Notebook: a nanobody against a DUF982 domain-containing protein

Target, a DUF982 domain-containing protein from the Rhizobium/Agrobacterium group: MTSVTGATAISDHSAFWKKPISIDLDTGERMVLRSPQDALYALVSDWPVNGGVHQQRAIDFCRAWLAGRMPAETVRQAFILAALEAGLSINDDDDDGAGSPF
Starting binder, a nanobody: QVQLQESGGGLVQAGGSLRLSCAASGSISSIAPRGWYRQAPGKEREFVATIKGSGSTEYADSVKGRFTISRDNAKNTVYLQMNSLKPEDTAVYYCAVGGFFSSNPGGELTYWGQGTQVTVSS

Modelled complex:
């Protein structure tokens, strides 16, 4: 029997991404993000742009993740777009094929 | 799972100084902003200072130039140096990690300490 309403409530929701994301801030500091929790902290308190479209979408995805409605790896992808929008340098692992035009 | 323990409060004369410390037990992301709020009797809790993951700082106008926030990530500890204290600074000071800073909407992922009393006598 399919679980209709509780499927996203499985307690072993991995809080961590399979691979972290490193970004270089324009202050020279490096920020290493390991989870949607880290992404939300960065997006709301330390973000170098104000009101970016991808920034807001990533915030919304982080909040959906907190509510149990969004996979962590989907948030990771949204965060990468927000970082690119902000002009931040990303030191990401090879599974970030979305960062390549091809 | 994260617990915050404030220390360094006490009684001090006006014009004096205190240094508050907030040590975290458990793992805290270095990305999480840290900060201090205070609450005087009969008043609402108010923002005092924050230090963000980037290292940038923000202060309430009432404490600018007198208070300095800093942190030591290796010790999981944030500090508030309070100089030129005034009786109006008398309050319970709360350490926070996460969301109750002036720029952080909603307060998500916020952890609070139990508070430490600061009393400034005239």
């Amino acid at each position: 029997m399919t679980s209709v309403t509780g499927a996203t409530a499985i307690s072993d929701h991995s809080a961590f991404w399979k691979k972290p994301i490193s970004i270089d801030l324009d202050t020279g500091e490096r920020m290493v993000l390991r989870s949607p929790q880290d992404a939300l902290y960065a997006l709301v308190s330390d973000w170098p742009v104000n009101g970016g479209v991808h920034q807001q979408r990533a915030i919304d995805f982080c909040r959906a993740w907190l509510a149990g409605r969004m996979p962590a790896e989907t948030v990771r992808q949204a965060f990468i777009l927000a970082a690119l929008e902000a002009g931040l340098s990303i030191n990401d692992d090879d599974d970030d094929g979305a960062g390549s035009p091809f | 799972q994260v617990q915050l323990q404030e220390s360094g409060g006490g009684l001090v004369q006006a014009g004096g100084s205190l240094r508050l410390s907030c040590a975290a037990s458990g793992s805290i992301s270095s990305i999480a902003p840290r900060g201090w709020y205070r609450q005087a009797p009969g008043k609402e809790r108010e923002f005092v200072a924050t230090i963000k993951g980037s290292g940038s700082t923000e202060y309430a106008d009432s404490v600018k130039g007198r208070f300095t926030i800093s942190r030591d990530n290796a010790k999981n500890t944030v500090y508030l140096q309070m100089n030129s204290l005034k009786p109006e600074d008398t309050a319970v000071y709360y350490c926070a990690v996460g969301g109750f800073f002036s720029s952080n909407p909603g307060g998500e992922l916020t952890y609070w300490g139990q508070g430490t009393q600061v009393t400034v006598s005239s």

Both chains are numbered sequentially from their first residue. The starting nanobody sits against a target helix (Q37, D38, Y41, A42), the neighbouring strand residue M31 and the loop residues S45 and D46, with target R63 and L66 at one edge. In CDR1, binder I31, A32 and P33 pack around target Y41, and S29 hydrogen-bonds to target D38. In CDR2, K52, G53 and S54 bond to the target's S45–D46 loop. In CDR3, E108 forms a salt bridge with target R63, and L109 packs on target Q37, Y41 and L66. Structures and binding effects here are all computed; they are plausible, but nothing has been measured.

Step 1. The mutation is A32L, in CDR1, where the small A32 packs on target Y41. Predicted affinity falls sharply, and the starting design remains the running best. L32 has no reliable modelled placement. Leucine is much bulkier than alanine, so limited space beside Y41 is a likely reason.

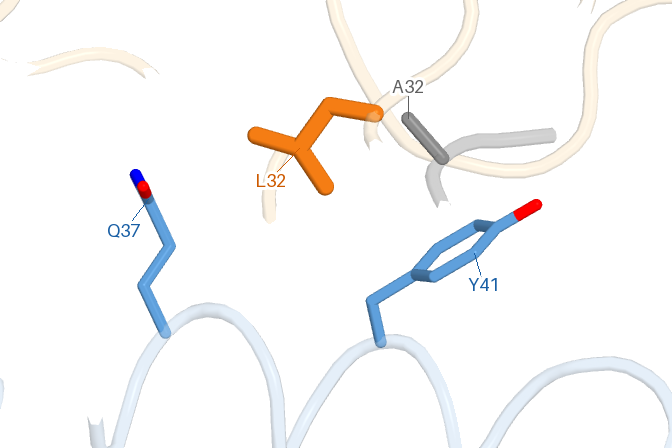
Close-up of A32L, old side chain gray and new one orange, with target residues Q37 and Y41 in blue. Each close-up shows one of several predicted models, with close polar atoms joined by dashes; the text goes by what most predictions agree on, which may be fewer bonds.

Step 2. P105E changes a CDR3 residue that has no steady contact with the target. Predicted affinity is essentially unchanged, and the running best stays. E105 finds no steady partner either, while E108 loses its packing on target L66. The added charge probably matters little because it engages nothing.

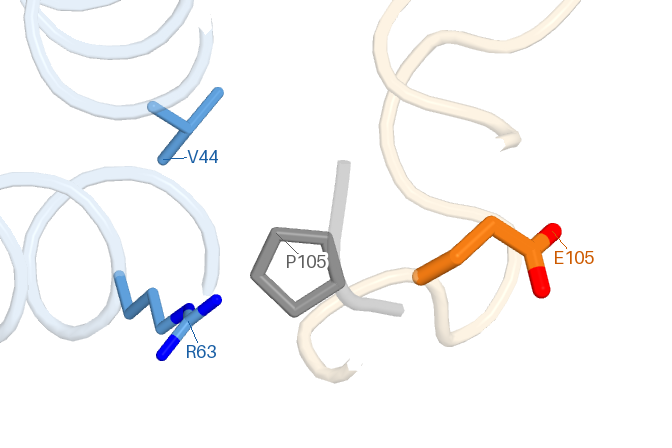
Close-up of P105E, with target residues V44 and R63.

Step 3. A32T returns to the alanine that packs on target Y41, this time with a smaller, polar replacement. It comes out far behind in the prediction, so A32 is kept. T32 has no dependable pose. Threonine and leucine differ in polarity but both exceed alanine in size, which again suggests tight space.

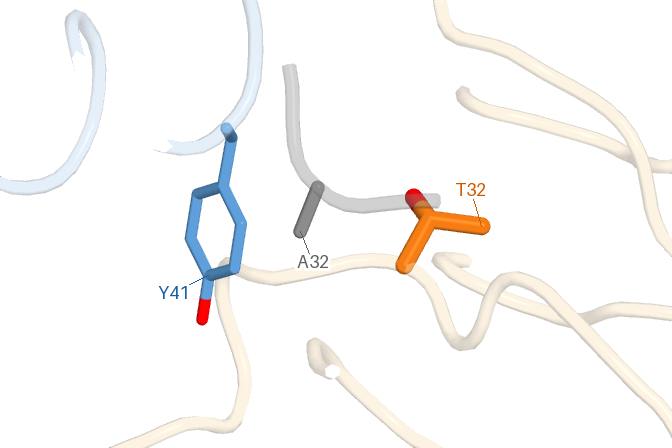
Close-up of A32T, the variant laid onto the earlier design's pose, with target residue Y41.

Step 4. S54F is in CDR2, where S54 hydrogen-bonds to target D46 through both backbone and side chain. The mutation comes out ahead in the prediction and becomes the running best. F54 keeps the backbone bond and packs on target L25, A42, D46, W47, P48 and L88. The binder shifts, and S29 now bonds to the backbone of target V32 instead of to D38. The likely gain is hydrophobic burial of the aromatic ring, worth more than one side-chain hydrogen bond.

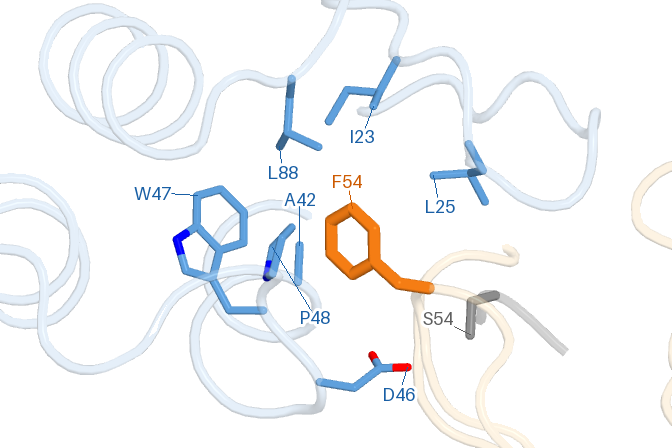
Close-up of S54F, with target residues I23, L25, A42, D46, W47, P48 and L88.

Step 5. Four mutations go in together: I31P, G53L, G55F and S102R. I31 packs on target M31, D38 and A42; G53 and G55 each give a backbone hydrogen bond to target D46; S102 has no steady contact. The result is a large predicted loss, and the running best is unchanged. L53 adds packing on target M31 and A42, and F55 on T27 and E29, but I28 and S29 lose their target contacts. Perhaps the new bulk costs more in CDR1 than it earns, though no single mutation can be blamed.

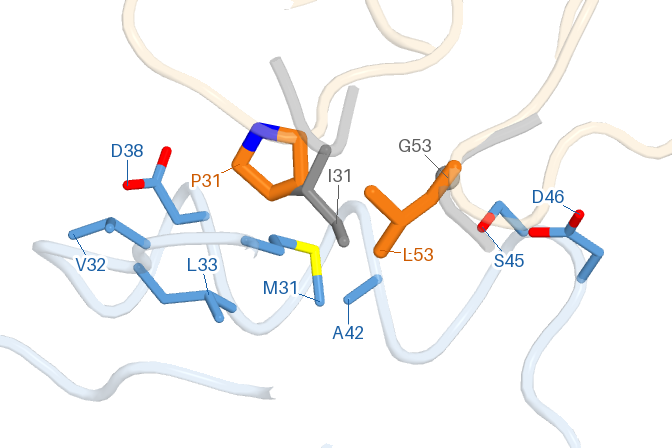
Close-up of I31P and G53L, with target residues M31, V32, L33, D38, A42, S45 and D46.

Step 6. P33Y, G53V and S56G are combined. P33 packs on target Y41, G53 bonds to target D46 through its backbone, and S56 bonds to D46 through backbone and side chain. Predicted affinity is lower, and the running best stands. Y33 loses its steady contact and G56 keeps only the backbone bond, while V53 gains packing on target M31, Y41, A42 and S45. Loss of the serine hydroxyl may contribute, but the three effects are not separated.

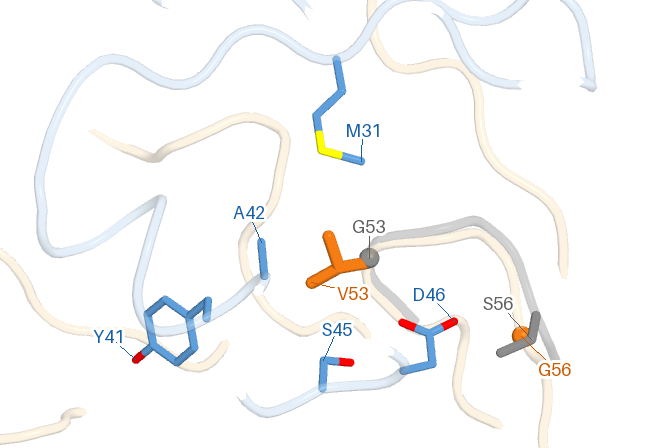
Close-up of G53V and S56G, with target residues M31, Y41, A42, S45 and D46.

Step 7. F100L trims a CDR3 side chain that has no steady target contact. The prediction shows no real change, so F100 stays in the running best. The pose shifts, yet L100 only grazes target V44. With so little contact before or after, a neutral result is unsurprising.

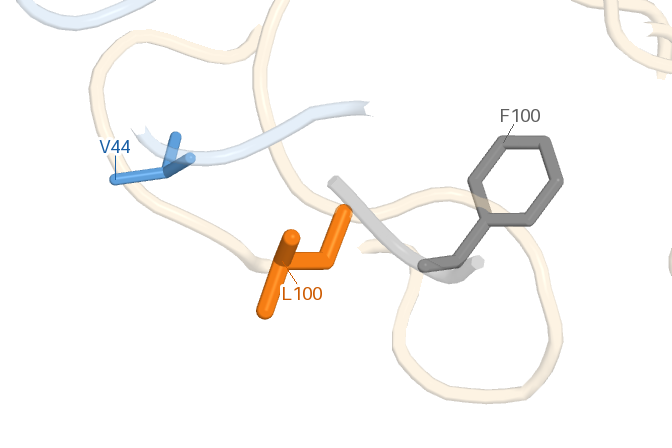
Close-up of F100L, with target residue V44.

Step 8. S29R, I31T, F54V and S56A are tried together. S29 bonds to the backbone of target V32, I31 packs on M31, D38 and A42, F54 fills its hydrophobic site, and S56 bonds to D46. Predicted affinity falls heavily, and nothing is carried forward. None of the four new residues has a trustworthy position. Shrinking two hydrophobic side chains at once is a plausible cause, but the set cannot be untangled.

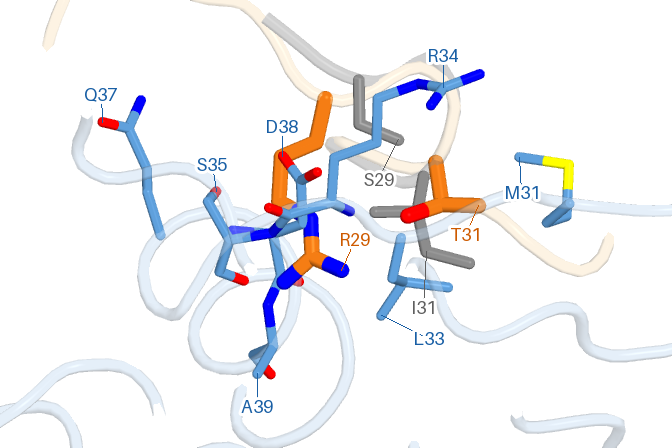
Close-up of S29R and I31T, the variant laid onto the earlier design's pose, with target residues M31, L33, R34, S35, Q37, D38 and A39.

Step 9. The set is S29Y, S30D, K52N and L109S. S29 contacts target V32 and D38, S30 grazes M31, K52 packs on D46, and L109 packs on Q37 and Y41 with a backbone bond to Y41. The variant comes out far behind in the prediction; the running best holds. The binder adopts a different pose: Y29 still packs on D38, D30 and N52 have no steady contact, and S109 only brushes S45 and D46. Swapping leucine for small, polar serine probably weakens the CDR3 contact, though it is one change of four.

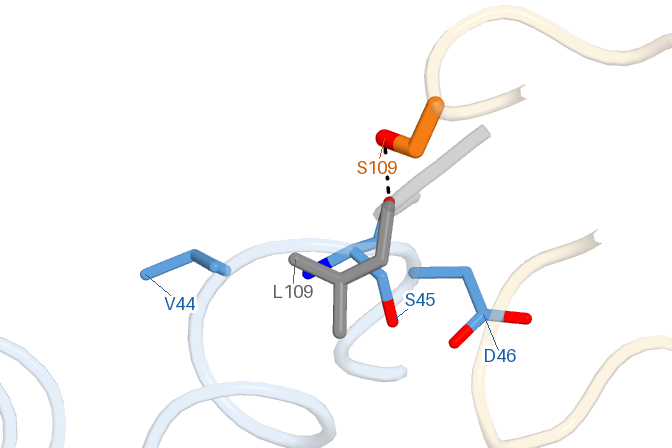
Close-up of L109S, the old binder laid onto the new pose, with target residues V44, S45 and D46.

Step 10. E108F replaces the CDR3 acid that forms a salt bridge with target R63. Predicted affinity is lower, and E108 is retained. F108 packs on target L40, Y41 and V44, but L109 loses its packing on Q37 and Y41. Since this is a single mutation, the loss belongs to it; giving up the charge pair is one likely reason.

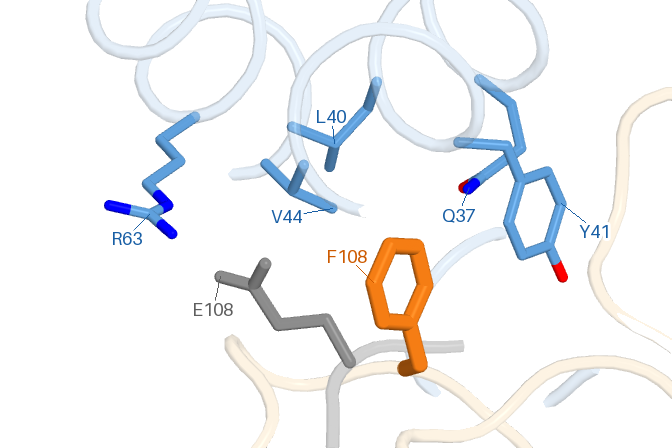
Close-up of E108F, with target residues Q37, L40, Y41, V44 and R63.

Step 11. I28L, F54A and L109H are made together. I28 packs on target Y41, F54 on the group from L25 to L88, and L109 on Q37 and Y41. There is a large predicted loss, and the running best remains. No dependable pose emerges for the replacements. Removing the phenyl ring takes away much hydrophobic surface, a reasonable but unisolated explanation.

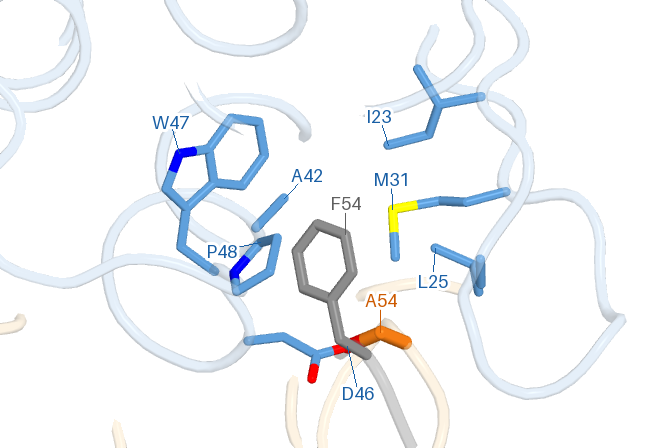
Close-up of F54A, with target residues I23, L25, M31, A42, D46, W47 and P48.

Step 12. F54M, S56P, G98R and L109R come next. F54 and L109 pack as before, S56 bonds to target D46, and G98 lightly touches Y41. Predicted affinity drops far below the running best, which is kept. The new side chains cannot be placed with confidence. Proline lacks the serine hydroxyl that bonds to D46, which may hurt, but the other three changes are equally open to blame.

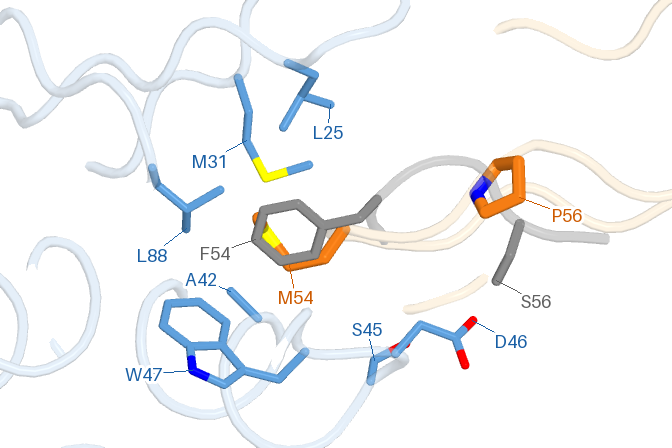
Close-up of F54M and S56P, with target residues L25, M31, A42, S45, D46, W47 and L88.

Step 13. S30D, F54Y, G99R and S102F are combined. F54 has the large contact; S30 and G99 merely graze target M31 and Y41, and S102 has no steady contact. The variant falls far behind in the prediction, leaving the running best in place. Again there is no reliable pose to read. Tyrosine brings a polar hydroxyl to a mostly hydrophobic site, a possible problem that this set does not isolate.

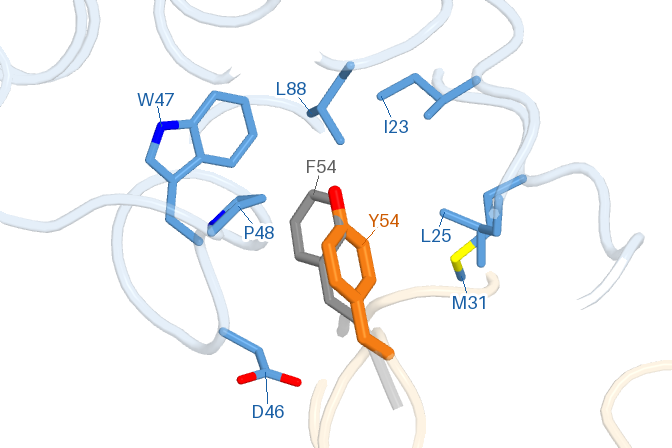
Close-up of F54Y, with target residues I23, L25, M31, D46, W47, P48 and L88.

Step 14. G53S, G98E and E108F are made together. G53 has a backbone bond to target D46, G98 grazes Y41, and E108 holds the salt bridge with R63. This set comes out ahead in the prediction and becomes the running best. The pose shifts. The S53 side chain bonds to S45 and to the backbone of Y41, while its backbone bonds to S45 and D46. F108 has no steady contact, and S29 returns to bonding with D38. The added polar contacts of S53 may compensate for the lost salt bridge, but the credit is shared.

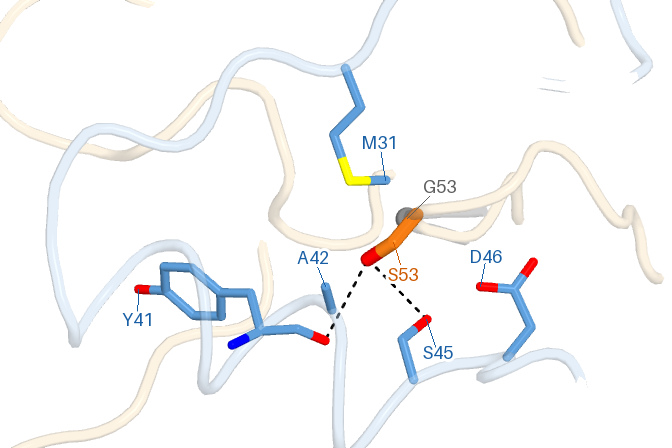
Close-up of G53S, the old binder laid onto the new pose, with target residues M31, Y41, A42, S45 and D46.

Step 15. F54S, F101S and L109Y are tested. F54 now also packs on target M31, F101 packs on T8, and L109 only grazes V4. Predicted affinity falls by a large margin, and the running best is not replaced. S54 keeps just a hydrogen bond to D46, S101 and Y109 have no steady contact, and S53 loses its backbone bond to D46. Loss of hydrophobic packing at 54 and 101 is the likely theme, without separating the two.

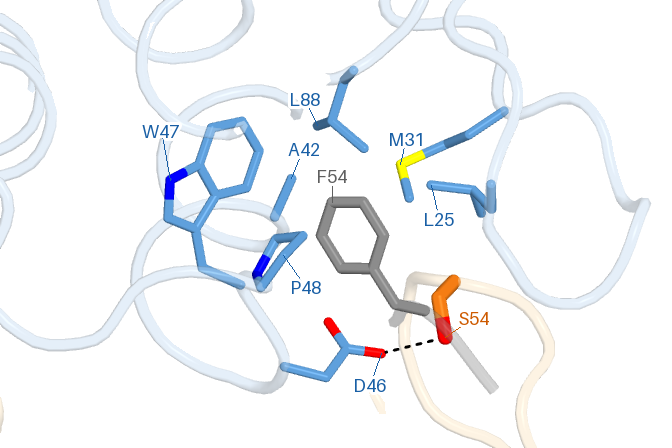
Close-up of F54S, with target residues L25, M31, A42, D46, W47, P48 and L88.

Step 16. S30P, F100L, S103E and N104D go in together. F100 now packs on target L40, Y41 and V44; S103 grazes L66; S30 and N104 have no steady contact. Predicted affinity rises, and all four mutations enter the running best. L100 packs on Q37, L40 and Y41, P33 regains Y41, and E98 makes a backbone bond to Y41. P30, E103 and D104 touch nothing steadily. Leucine appears to suit this hydrophobic spot, but the contacts do not show which mutation brings the gain.

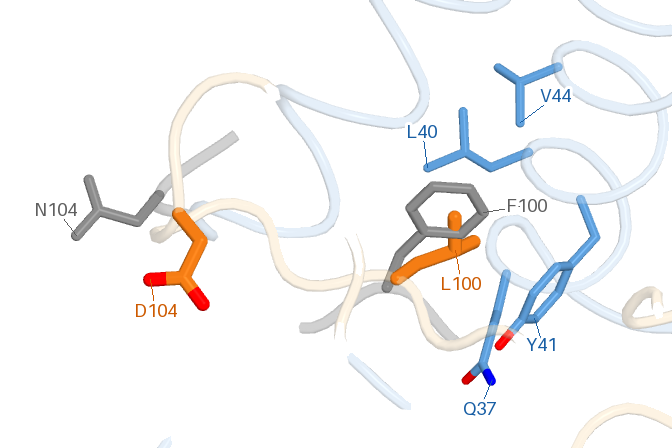
Close-up of F100L and N104D, with target residues Q37, L40, Y41 and V44.

Step 17. F54L, E98Q and L100I are combined. F54 packs broadly from target L25 to L88, E98 has its backbone bond to Y41, and L100 packs on Q37, L40 and Y41. The prediction puts the variant level with the running best, which is kept. L54 retains nearly all the packing, losing only D46; Q98 just grazes Y41, while I100 adds a backbone bond there. The replacements at 54 and 100 are still hydrophobic, which probably explains the tie.

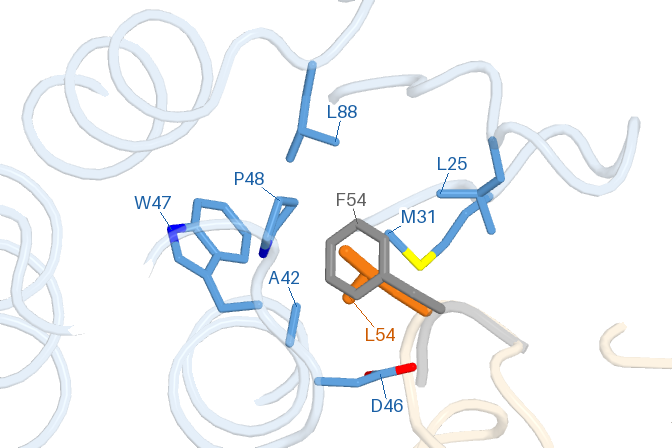
Close-up of F54L, with target residues L25, M31, A42, D46, W47, P48 and L88.

Step 18. The mutations are F54Y, G99Y and F108L. F54 has its broad packing, G99 grazes target Y41, and F108 has no steady contact. Predicted affinity is far lower, and the running best stands. Y54 keeps L25, M31, D46, P48 and L88 but loses A42 and W47; Y99 makes only light contact, and L108 none. The polar hydroxyl at 54 is a plausible cause, though G99Y and F108L remain possible contributors.

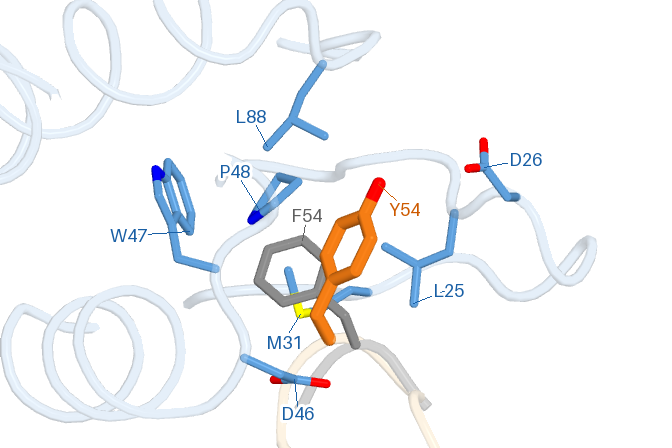
Close-up of F54Y, with target residues L25, D26, M31, D46, W47, P48 and L88.

The best design overall is the one reached at step 16, with a large predicted gain over the start: QVQLQESGGGLVQAGGSLRLSCAASGSISPIAPRGWYRQAPGKEREFVATIKSFGSTEYADSVKGRFTISRDNAKNTVYLQMNSLKPEDTAVYYCAVEGLFSEDPGGFLTYWGQGTQVTVSS

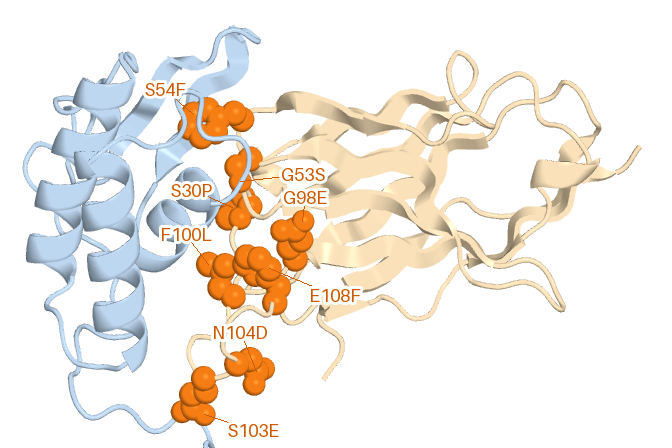
The whole complex, target pale blue and binder pale orange, with side chains that differ from the start shown as orange spheres.

What this target wants, as far as the predictions favor anything, is a hydrophobic side chain at CDR2 position 54, set against target L25, M31, A42, W47, P48 and L88. Phenylalanine gains on its own, and leucine holds level in a set. Serine, alanine, valine, methionine and tyrosine all appear in sets with large losses, so they are best avoided, though none is tested alone from the phenylalanine design.

Around it, the target's S45–D46 loop favors hydrogen bonds. S53 belongs to a winning set and S56 bonds to D46; leucine or valine at 53, and glycine, alanine or proline at 56, occur only in losing sets. In CDR1, A32 should stay small beside target Y41, the clearest warning here because both larger replacements fail alone. I31 offers hydrophobic packing and S29 a hydrogen bond to target D38; their replacements lose too, but always in company.

In CDR3, position 100 accepts leucine, with phenylalanine and isoleucine close in some contexts. The salt bridge from E108 to target R63 helps the earlier design but is not indispensable, since the final design lacks it. Position 105 tolerates a change that makes no contact. The framework salt bridge between binder R71 and target E29 is worth keeping, although no step tests it.